Side-chain replacements in a nanobody against a Microbacterium DUF2470 protein

The target is a DUF2470 domain-containing protein from Microbacterium.

Target sequence: MTLHFEADVVHAVLAHLNDDHAEASRAIVHAFADATASDVSMVGLDGDGGDWEYTDAAGDVVHTRIPWPHEVTERDEVRDTFDALHARARERLGGRPHSR

Starting nanobody, numbered sequentially rather than by an antibody scheme: EVQLLESGGGEVQPGGSLRLSCAASGFTISKYVMSWYRQAPGKQREWVSTIIAFGRKEYAESVKGRFTISRDNAKNTLYLQMSSLRAEDTAVYYCATLIFGPIGGGEKLTQYWGQGTLVTVKP

Structure prediction before any mutation:
Amino acid sequence: MTLHFEADVVHAVLAHLNDDHAEASRAIVHAFADATASDVSMVGLDGDGGDWEYTDAAGDVVHTRIPWPHEVTERDEVRDTFDALHARARERLGGRPHSR
Amino acid sequence: EVQLLESGGGEVQPGGSLRLSCAASGFTISKYVMSWYRQAPGKQREWVSTIIAFGRKEYAESVKGRFTISRDNAKNTLYLQMSSLRAEDTAVYYCATLIFGPIGGGEKLTQYWGQGTLVTVKP
Repeated sequence: MTLHFEADVVHAVLAHLNDDHAEASRAIVHAFADATASDVSMVGLDGDGGDWEYTDAAGDVVHTRIPWPHEVTERDEVRDTFDALHARARERLGGRPHSR
Repeated sequence: EVQLLESGGGEVQPGGSLRLSCAASGFTISKYVMSWYRQAPGKQREWVSTIIAFGRKEYAESVKGRFTISRDNAKNTLYLQMSSLRAEDTAVYYCATLIFGPIGGGEKLTQYWGQGTLVTVKP
């Protein structure tokens, strides 16, 4: 069952992440949705994932949902879970060859 | 230091009106979500209304059409205008905000509460 947050929690998190961590949202969308995305903003979240909007290469506004690495069961986990997703995005975008 | 101080509670007859105030200090209310919550005896605290930075207002279904949230940015004060009050509106009303702050070692979302103001709707 997906945890849904109260409206004020959602709005406070979105405002903070968009104002202070917009580069993280760009990295997340680039890594997991569209590497050509521009004008990335976060527009929603719940216990299972986040929702973003971006402009694609054709100039269309696209809505995408990217799951959290781990289910979020409390509001206090959201910031750490966002950081974990961002870290995975950075690793994916780093493109380093995997050694065998 | 973030502080929230509610006032304006009291006793009122059914169908009556009250205006609650919440004086805020330590932050600029126009930049953050501001909310009212309430807690009736024997019940869990419940969300009532929120106003966000762009002025969009949201209400719990139980109060929609009867309550109006607003703020005066010059006075750094949040309001709840309550009308058509009913017995089920009897509760302690709390002002709240959500701020990312350093408490707890790092960026954590912290909810700040006032002390509450009692609203009693008498039969």

All structures and binding changes here are computed predictions, and none has been measured.

Assuming the nanobody acquires K57T, the complex is predicted to be about as stable as before. K57 sits in CDR2 and has no steady contact with the target, and neither does the threonine. Trading a long, positively charged side chain for a short, neutral one probably matters little because the interface uses neither. The starting design remains the incumbent, meaning the best design so far and the one each new mutant is built on and compared with.

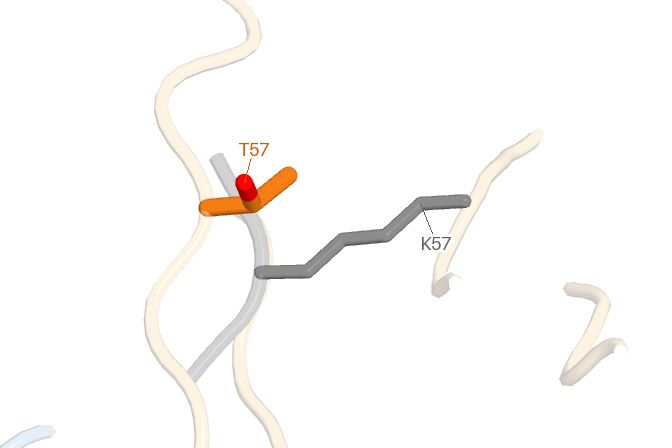
The binder's K57T site, with the old side chain in gray and the new one in orange; target residues, blue in these close-ups, are too distant to appear here. Here and below, any dashes link polar atoms that lie close in one sampled model; the text follows the consensus of the predictions, so the two can differ.

Applied to this binder, V33I is predicted to be strongly detrimental to binding. V33 is in CDR1 and rests against D8, H11 and A12, which lie together on one face of a target helix. With isoleucine there, the nanobody cannot be placed on the target with confidence. Isoleucine keeps valine's branching and hydrophobic character and adds only one carbon, so a reasonable inference is that the helix leaves very little spare room. V33 stays.

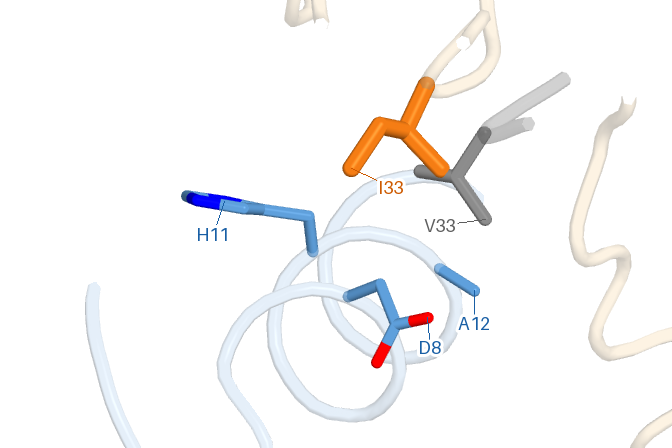
V33I in the binder, with target residues D8, H11 and A12.

The next mutant carries V33S, which badly hurts predicted binding. Again there is no reliable bound structure to compare with valine's packing against target D8, H11 and A12. Serine is smaller, so crowding is an unlikely explanation this time. More plausibly, it leaves a gap and puts a hydroxyl where nonpolar surface is wanted. The incumbent keeps its valine.

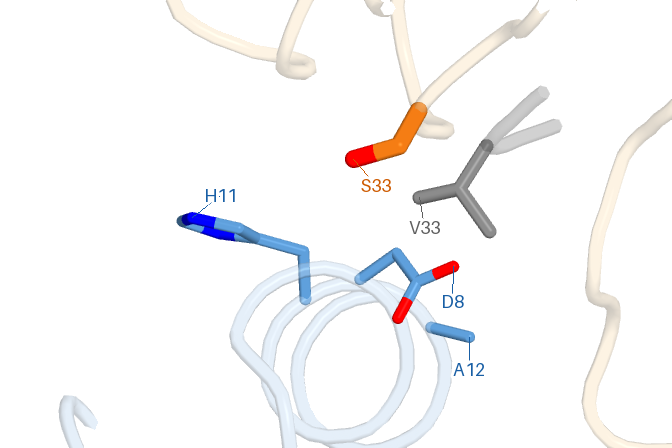
V33S in the binder, beside target D8, H11 and A12.

For the I52A mutant, the predicted verdict is an impaired binder. I52, in CDR2, lies against target H11, while the alanine version has no dependable docking geometry. Cutting the side chain back to a methyl group probably removes the reach needed to cover that histidine. The loss is clear, though smaller than those at binder position 33, and the replacement is dropped.

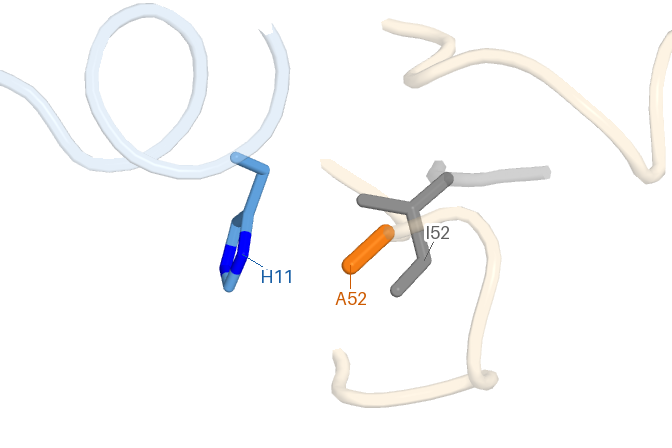
I52A in the binder, with target H11.

If the binder takes on V33N and E107L together, the complex is expected to be far less stable. In the incumbent, V33 packs against the target helix, while E107 in CDR3 hydrogen-bonds to target H16 and H21, leans on H16 and forms a salt bridge with R79. The mutant's position on the target is uncertain. A leucine side chain can supply neither those hydrogen bonds nor the charge, and asparagine makes position 33 polar. Either could be costly, and this mutant does not separate them. Neither is kept.

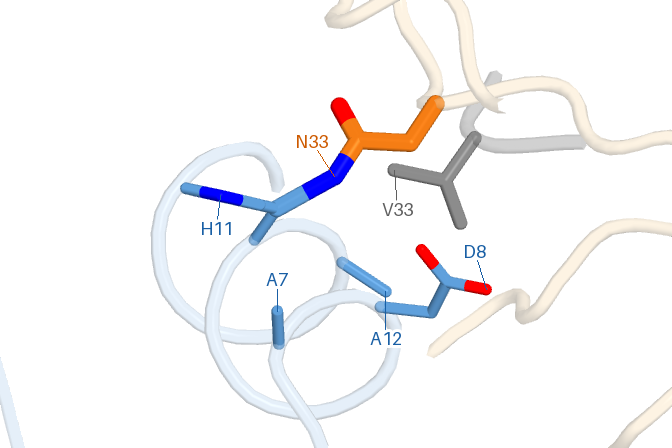
The binder's V33N replacement, with target A7, D8, H11 and A12.

The pair I52V and E107S is predicted to be very damaging to binding. Valine shortens the side chain that meets target H11. Serine removes the charge that pairs with target R79, along with much of the reach toward H16 and H21. No trustworthy complex emerges, so the new contacts are unknown. E107S is the more drastic change chemically, but that alone does not pin the loss on it. The starting design is still the incumbent.

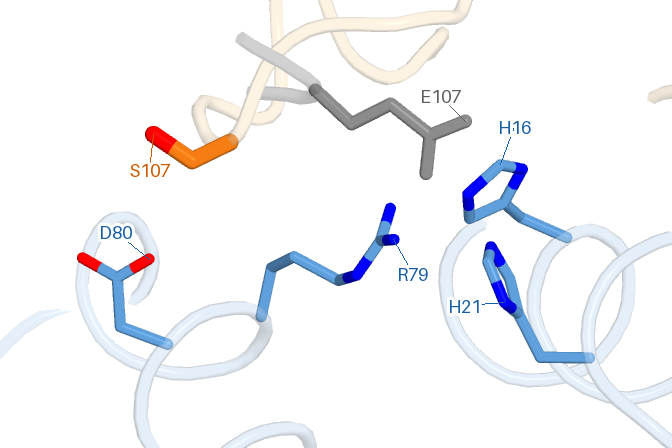
The binder's E107S replacement, with target H16, H21, R79 and D80.

Next comes P102L, which helps binding in the prediction. Position 102 is in CDR3, and neither proline nor leucine holds a steady contact with the target, so the contacts do not explain the gain. Proline restricts the backbone, and removing it might let the loop settle more comfortably, but that is conjecture. The P102L mutant becomes the incumbent.

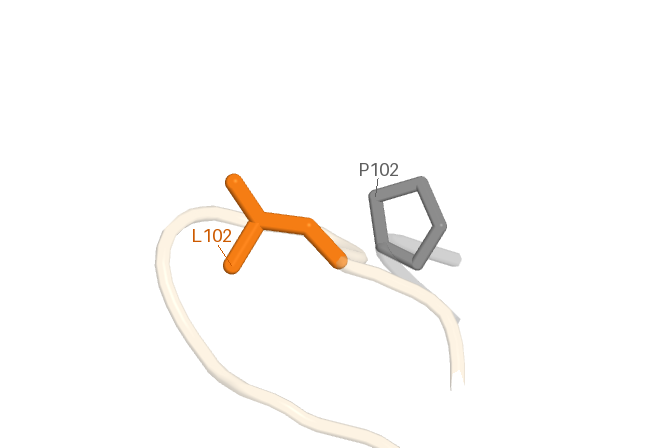
P102L in the binder, with no target residue near enough to draw.

The computed verdict on F100N is a severely impaired binder. In the incumbent, this CDR3 phenylalanine lies against target V13 and H16, farther along the helix that binder V33 touches. The asparagine mutant yields no convincing bound arrangement. An aromatic ring offers a broad nonpolar face to both a valine and a histidine, and a small polar amide probably cannot stand in for it. F100 is retained.

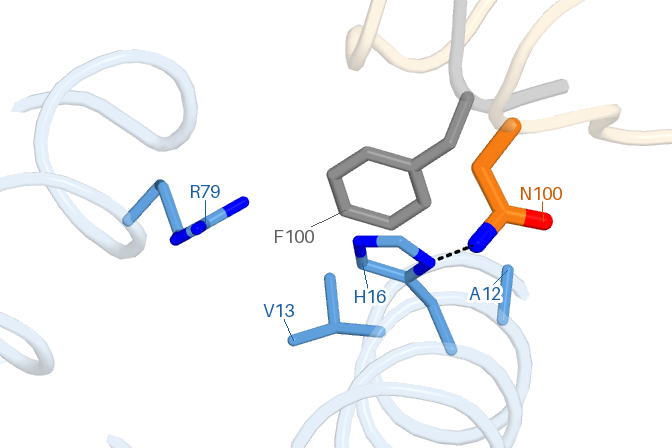
F100N in the binder, with target A12, V13, H16 and R79.

With A53G in the binder, the complex is predicted to be less stable. This CDR2 position has no persistent target contact as either alanine or glycine, so no lost interaction accounts for the result. One possibility is that glycine loosens the backbone right beside binder I52, which does touch the target. The alanine stays.

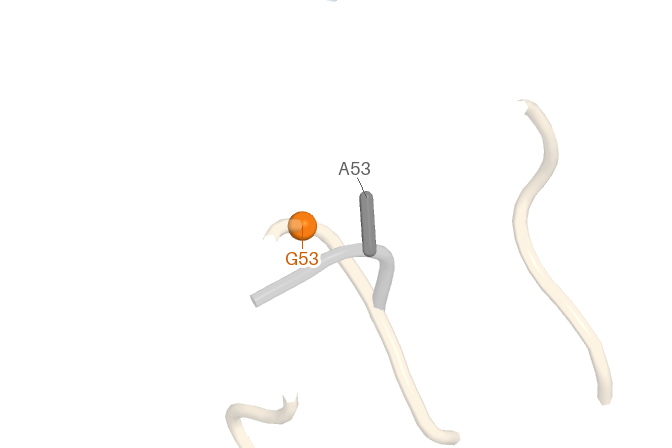
A53G in the binder, with no target residue within drawing distance.

Applied together, V33A and E107R are predicted to be highly detrimental. Alanine trims the side chain that fits against target D8, H11 and A12. Arginine reverses the charge of a residue that hydrogen-bonds to target H16 and H21 and pairs with R79. The mutant cannot be docked with any certainty. Repulsion from R79 and weaker packing on the helix are both plausible, but their shares cannot be told apart. Both replacements are discarded.

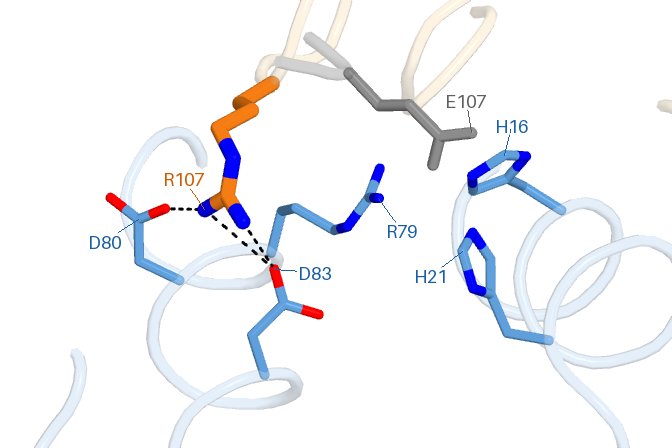
The binder's E107R replacement, with target H16, H21, R79, D80 and D83.

Binding is then modelled for I29F, which neither helps nor hurts appreciably. Although position 29 belongs to CDR1, neither the isoleucine nor the larger phenylalanine engages the target consistently. The extra aromatic surface apparently finds no partner there, and the incumbent still carries only P102L.

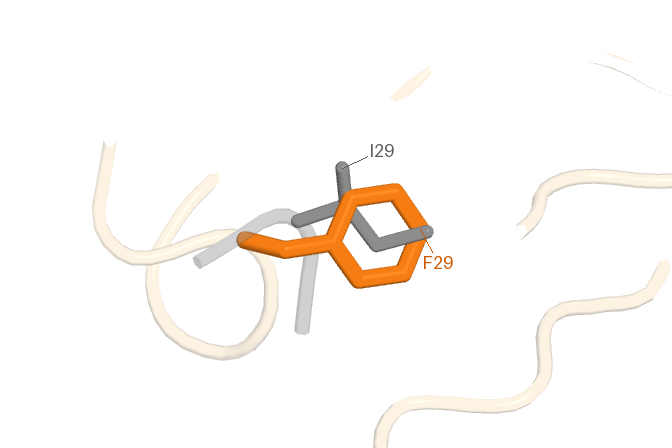
I29F in the binder, with no target residue close enough to show.

For F100L, the prediction is a much poorer binder. The phenylalanine's packing against target V13 and H16 gives way to a complex too uncertain to interpret. Since leucine is hydrophobic and still fares badly, polarity alone cannot explain both this result and F100N. The site seems to need the size or flat shape of the ring, so F100 stays.

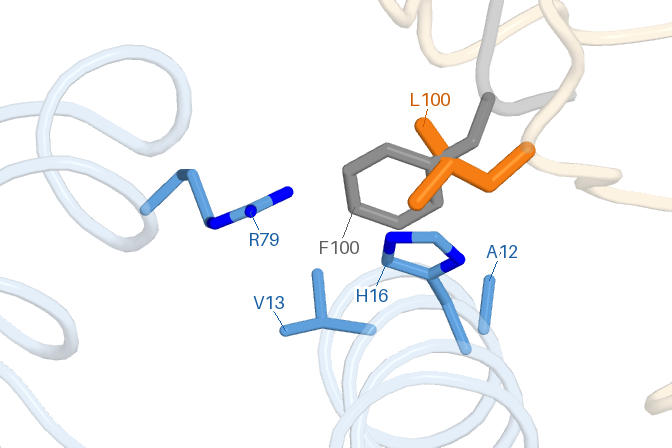
F100L in the binder, alongside target A12, V13, H16 and R79.

Assuming the incumbent acquires V33N alone, the complex is expected to be far less stable. Valine's fit against target D8, H11 and A12 has no reliable counterpart in the mutant. Asparagine can therefore do heavy damage without E107L, though that does not show E107L to be harmless. With isoleucine, serine and asparagine each failing alone, position 33 appears to select for both size and nonpolar character. The incumbent is unchanged.

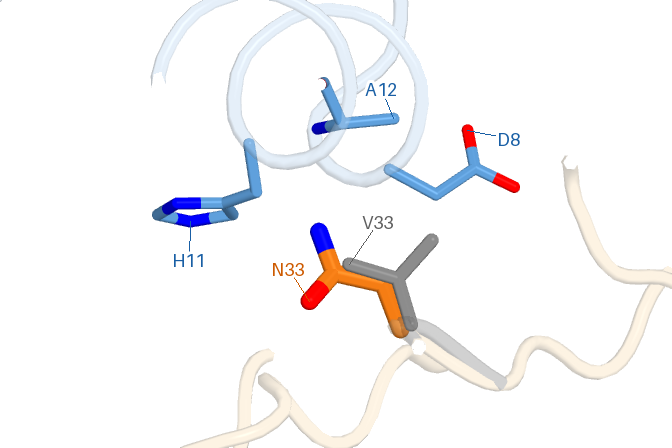
The binder's V33N replacement laid onto the earlier design's pose, with target D8, H11 and A12.

Introduced into the incumbent, G101L is predicted to benefit binding. The position lies in CDR3 between F100 and L102, and it makes no lasting target contact before or after, so the contacts offer no explanation. Leucine allows fewer backbone conformations than glycine and may help hold the neighbouring F100 in place. G101L is carried forward along with P102L.

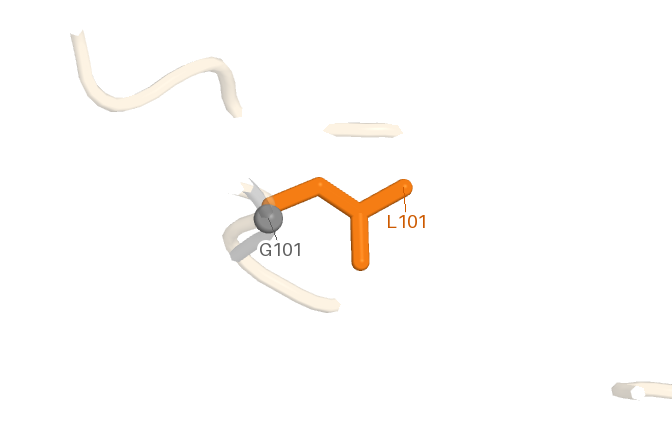
G101L in the binder, with the target too far away to be drawn.

The next mutant combines S35T and K108H, which together hurt predicted binding. S35, in CDR1, hydrogen-bonds to target D8 and packs against it, whereas threonine only grazes that aspartate. Position 108 in CDR3 has no steady target contact here as lysine or histidine. The visible loss is thus at position 35, where the added methyl may turn the hydroxyl away from D8, but an indirect cost from K108H cannot be excluded. Neither replacement is adopted.

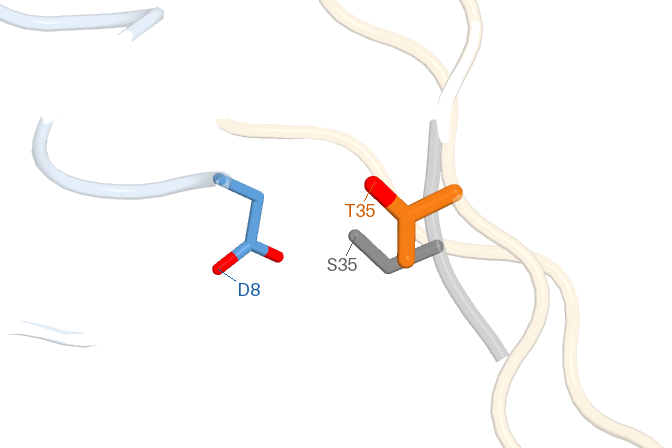
The binder's S35T replacement, with target D8.

On I52T, the predicted verdict is a roughly equivalent binder. Threonine packs against target H11, as isoleucine does. Set beside the loss with alanine in the starting design, this suggests that a branched side chain with enough bulk to reach the histidine will do, even if it is partly polar. With no clear gain, the incumbent keeps I52.

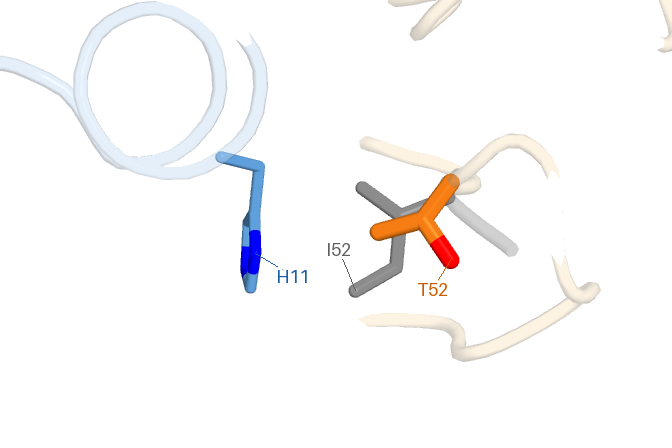
I52T in the binder, next to target H11.

If the binder gains F54E and G106R, the complex is predicted to be more stable. Position 54 in CDR2 has no steady target contact with either side chain. G106 in CDR3 has none either, but the arginine reaches target D80 and forms a salt bridge. That puts binder R106 and E107 opposite target D80 and R79, each facing a complementary charge. The new bridge is an attractive explanation, although F54E arrives with it and may also contribute. Both replacements are kept.

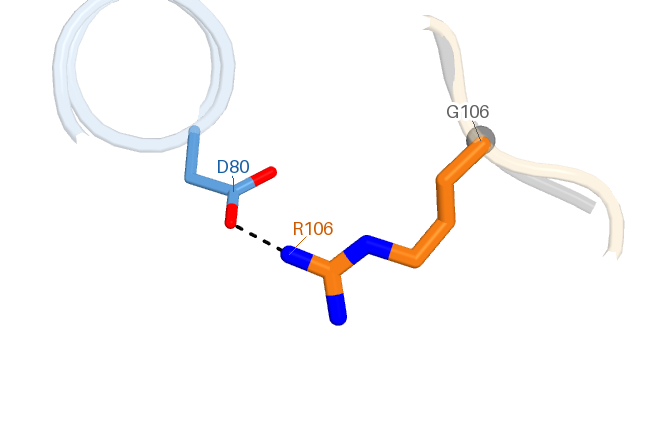
The binder's G106R replacement, with target D80.

The best design overall carries F54E, G101L, P102L and G106R. It is predicted to bind far better than the starting nanobody, and its interface is modelled with confidence.

Final sequence: EVQLLESGGGEVQPGGSLRLSCAASGFTISKYVMSWYRQAPGKQREWVSTIIAEGRKEYAESVKGRFTISRDNAKNTLYLQMSSLRAEDTAVYYCATLIFLLIGGREKLTQYWGQGTLVTVKP

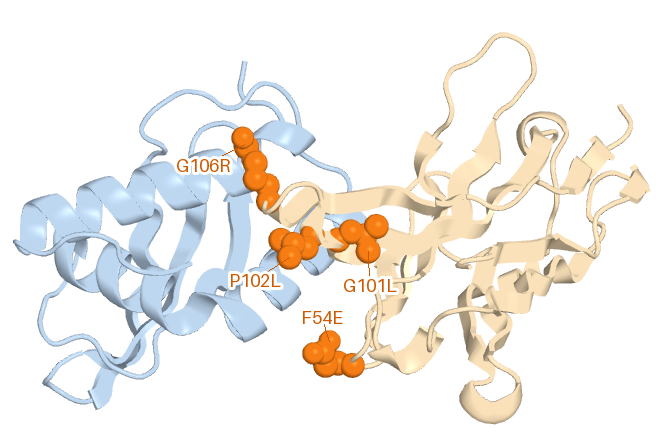
The whole final complex, with the target in pale blue, the binder in pale orange and the side chains that differ from the start as orange spheres.

The predictions favor a close fit along the target helix that runs through D8 and H16. That means valine at binder position 33, the phenylalanine ring at 100 and a side chain such as isoleucine or threonine at 52. Target D8 takes hydrogen bonds from the hydroxyls of binder S35 and Y37, with T50 and L98 packed around it. In the final model, binder R56 and E58 hydrogen-bond to target H11, and framework W47 rests on target A7.

Around target R75 to D80, the predictions favor complementary charges and polar groups. Binder E107 pairs with R79 while hydrogen-bonding to target H16 and H21, and binder Q111 hydrogen-bonds to R75. In the final model, binder R106 and the unchanged K108 pair with target D80 and D76, respectively. Leucines at binder positions 101 and 102 are also favored, despite making no steady contact.

The changes to avoid, by the same predictions, are a larger or polar residue at binder position 33, loss of the ring at 100, alanine at 52 and glycine at 53. It also looks prudent to keep S35 and E107, although the evidence for them comes from their contacts and from double mutants only.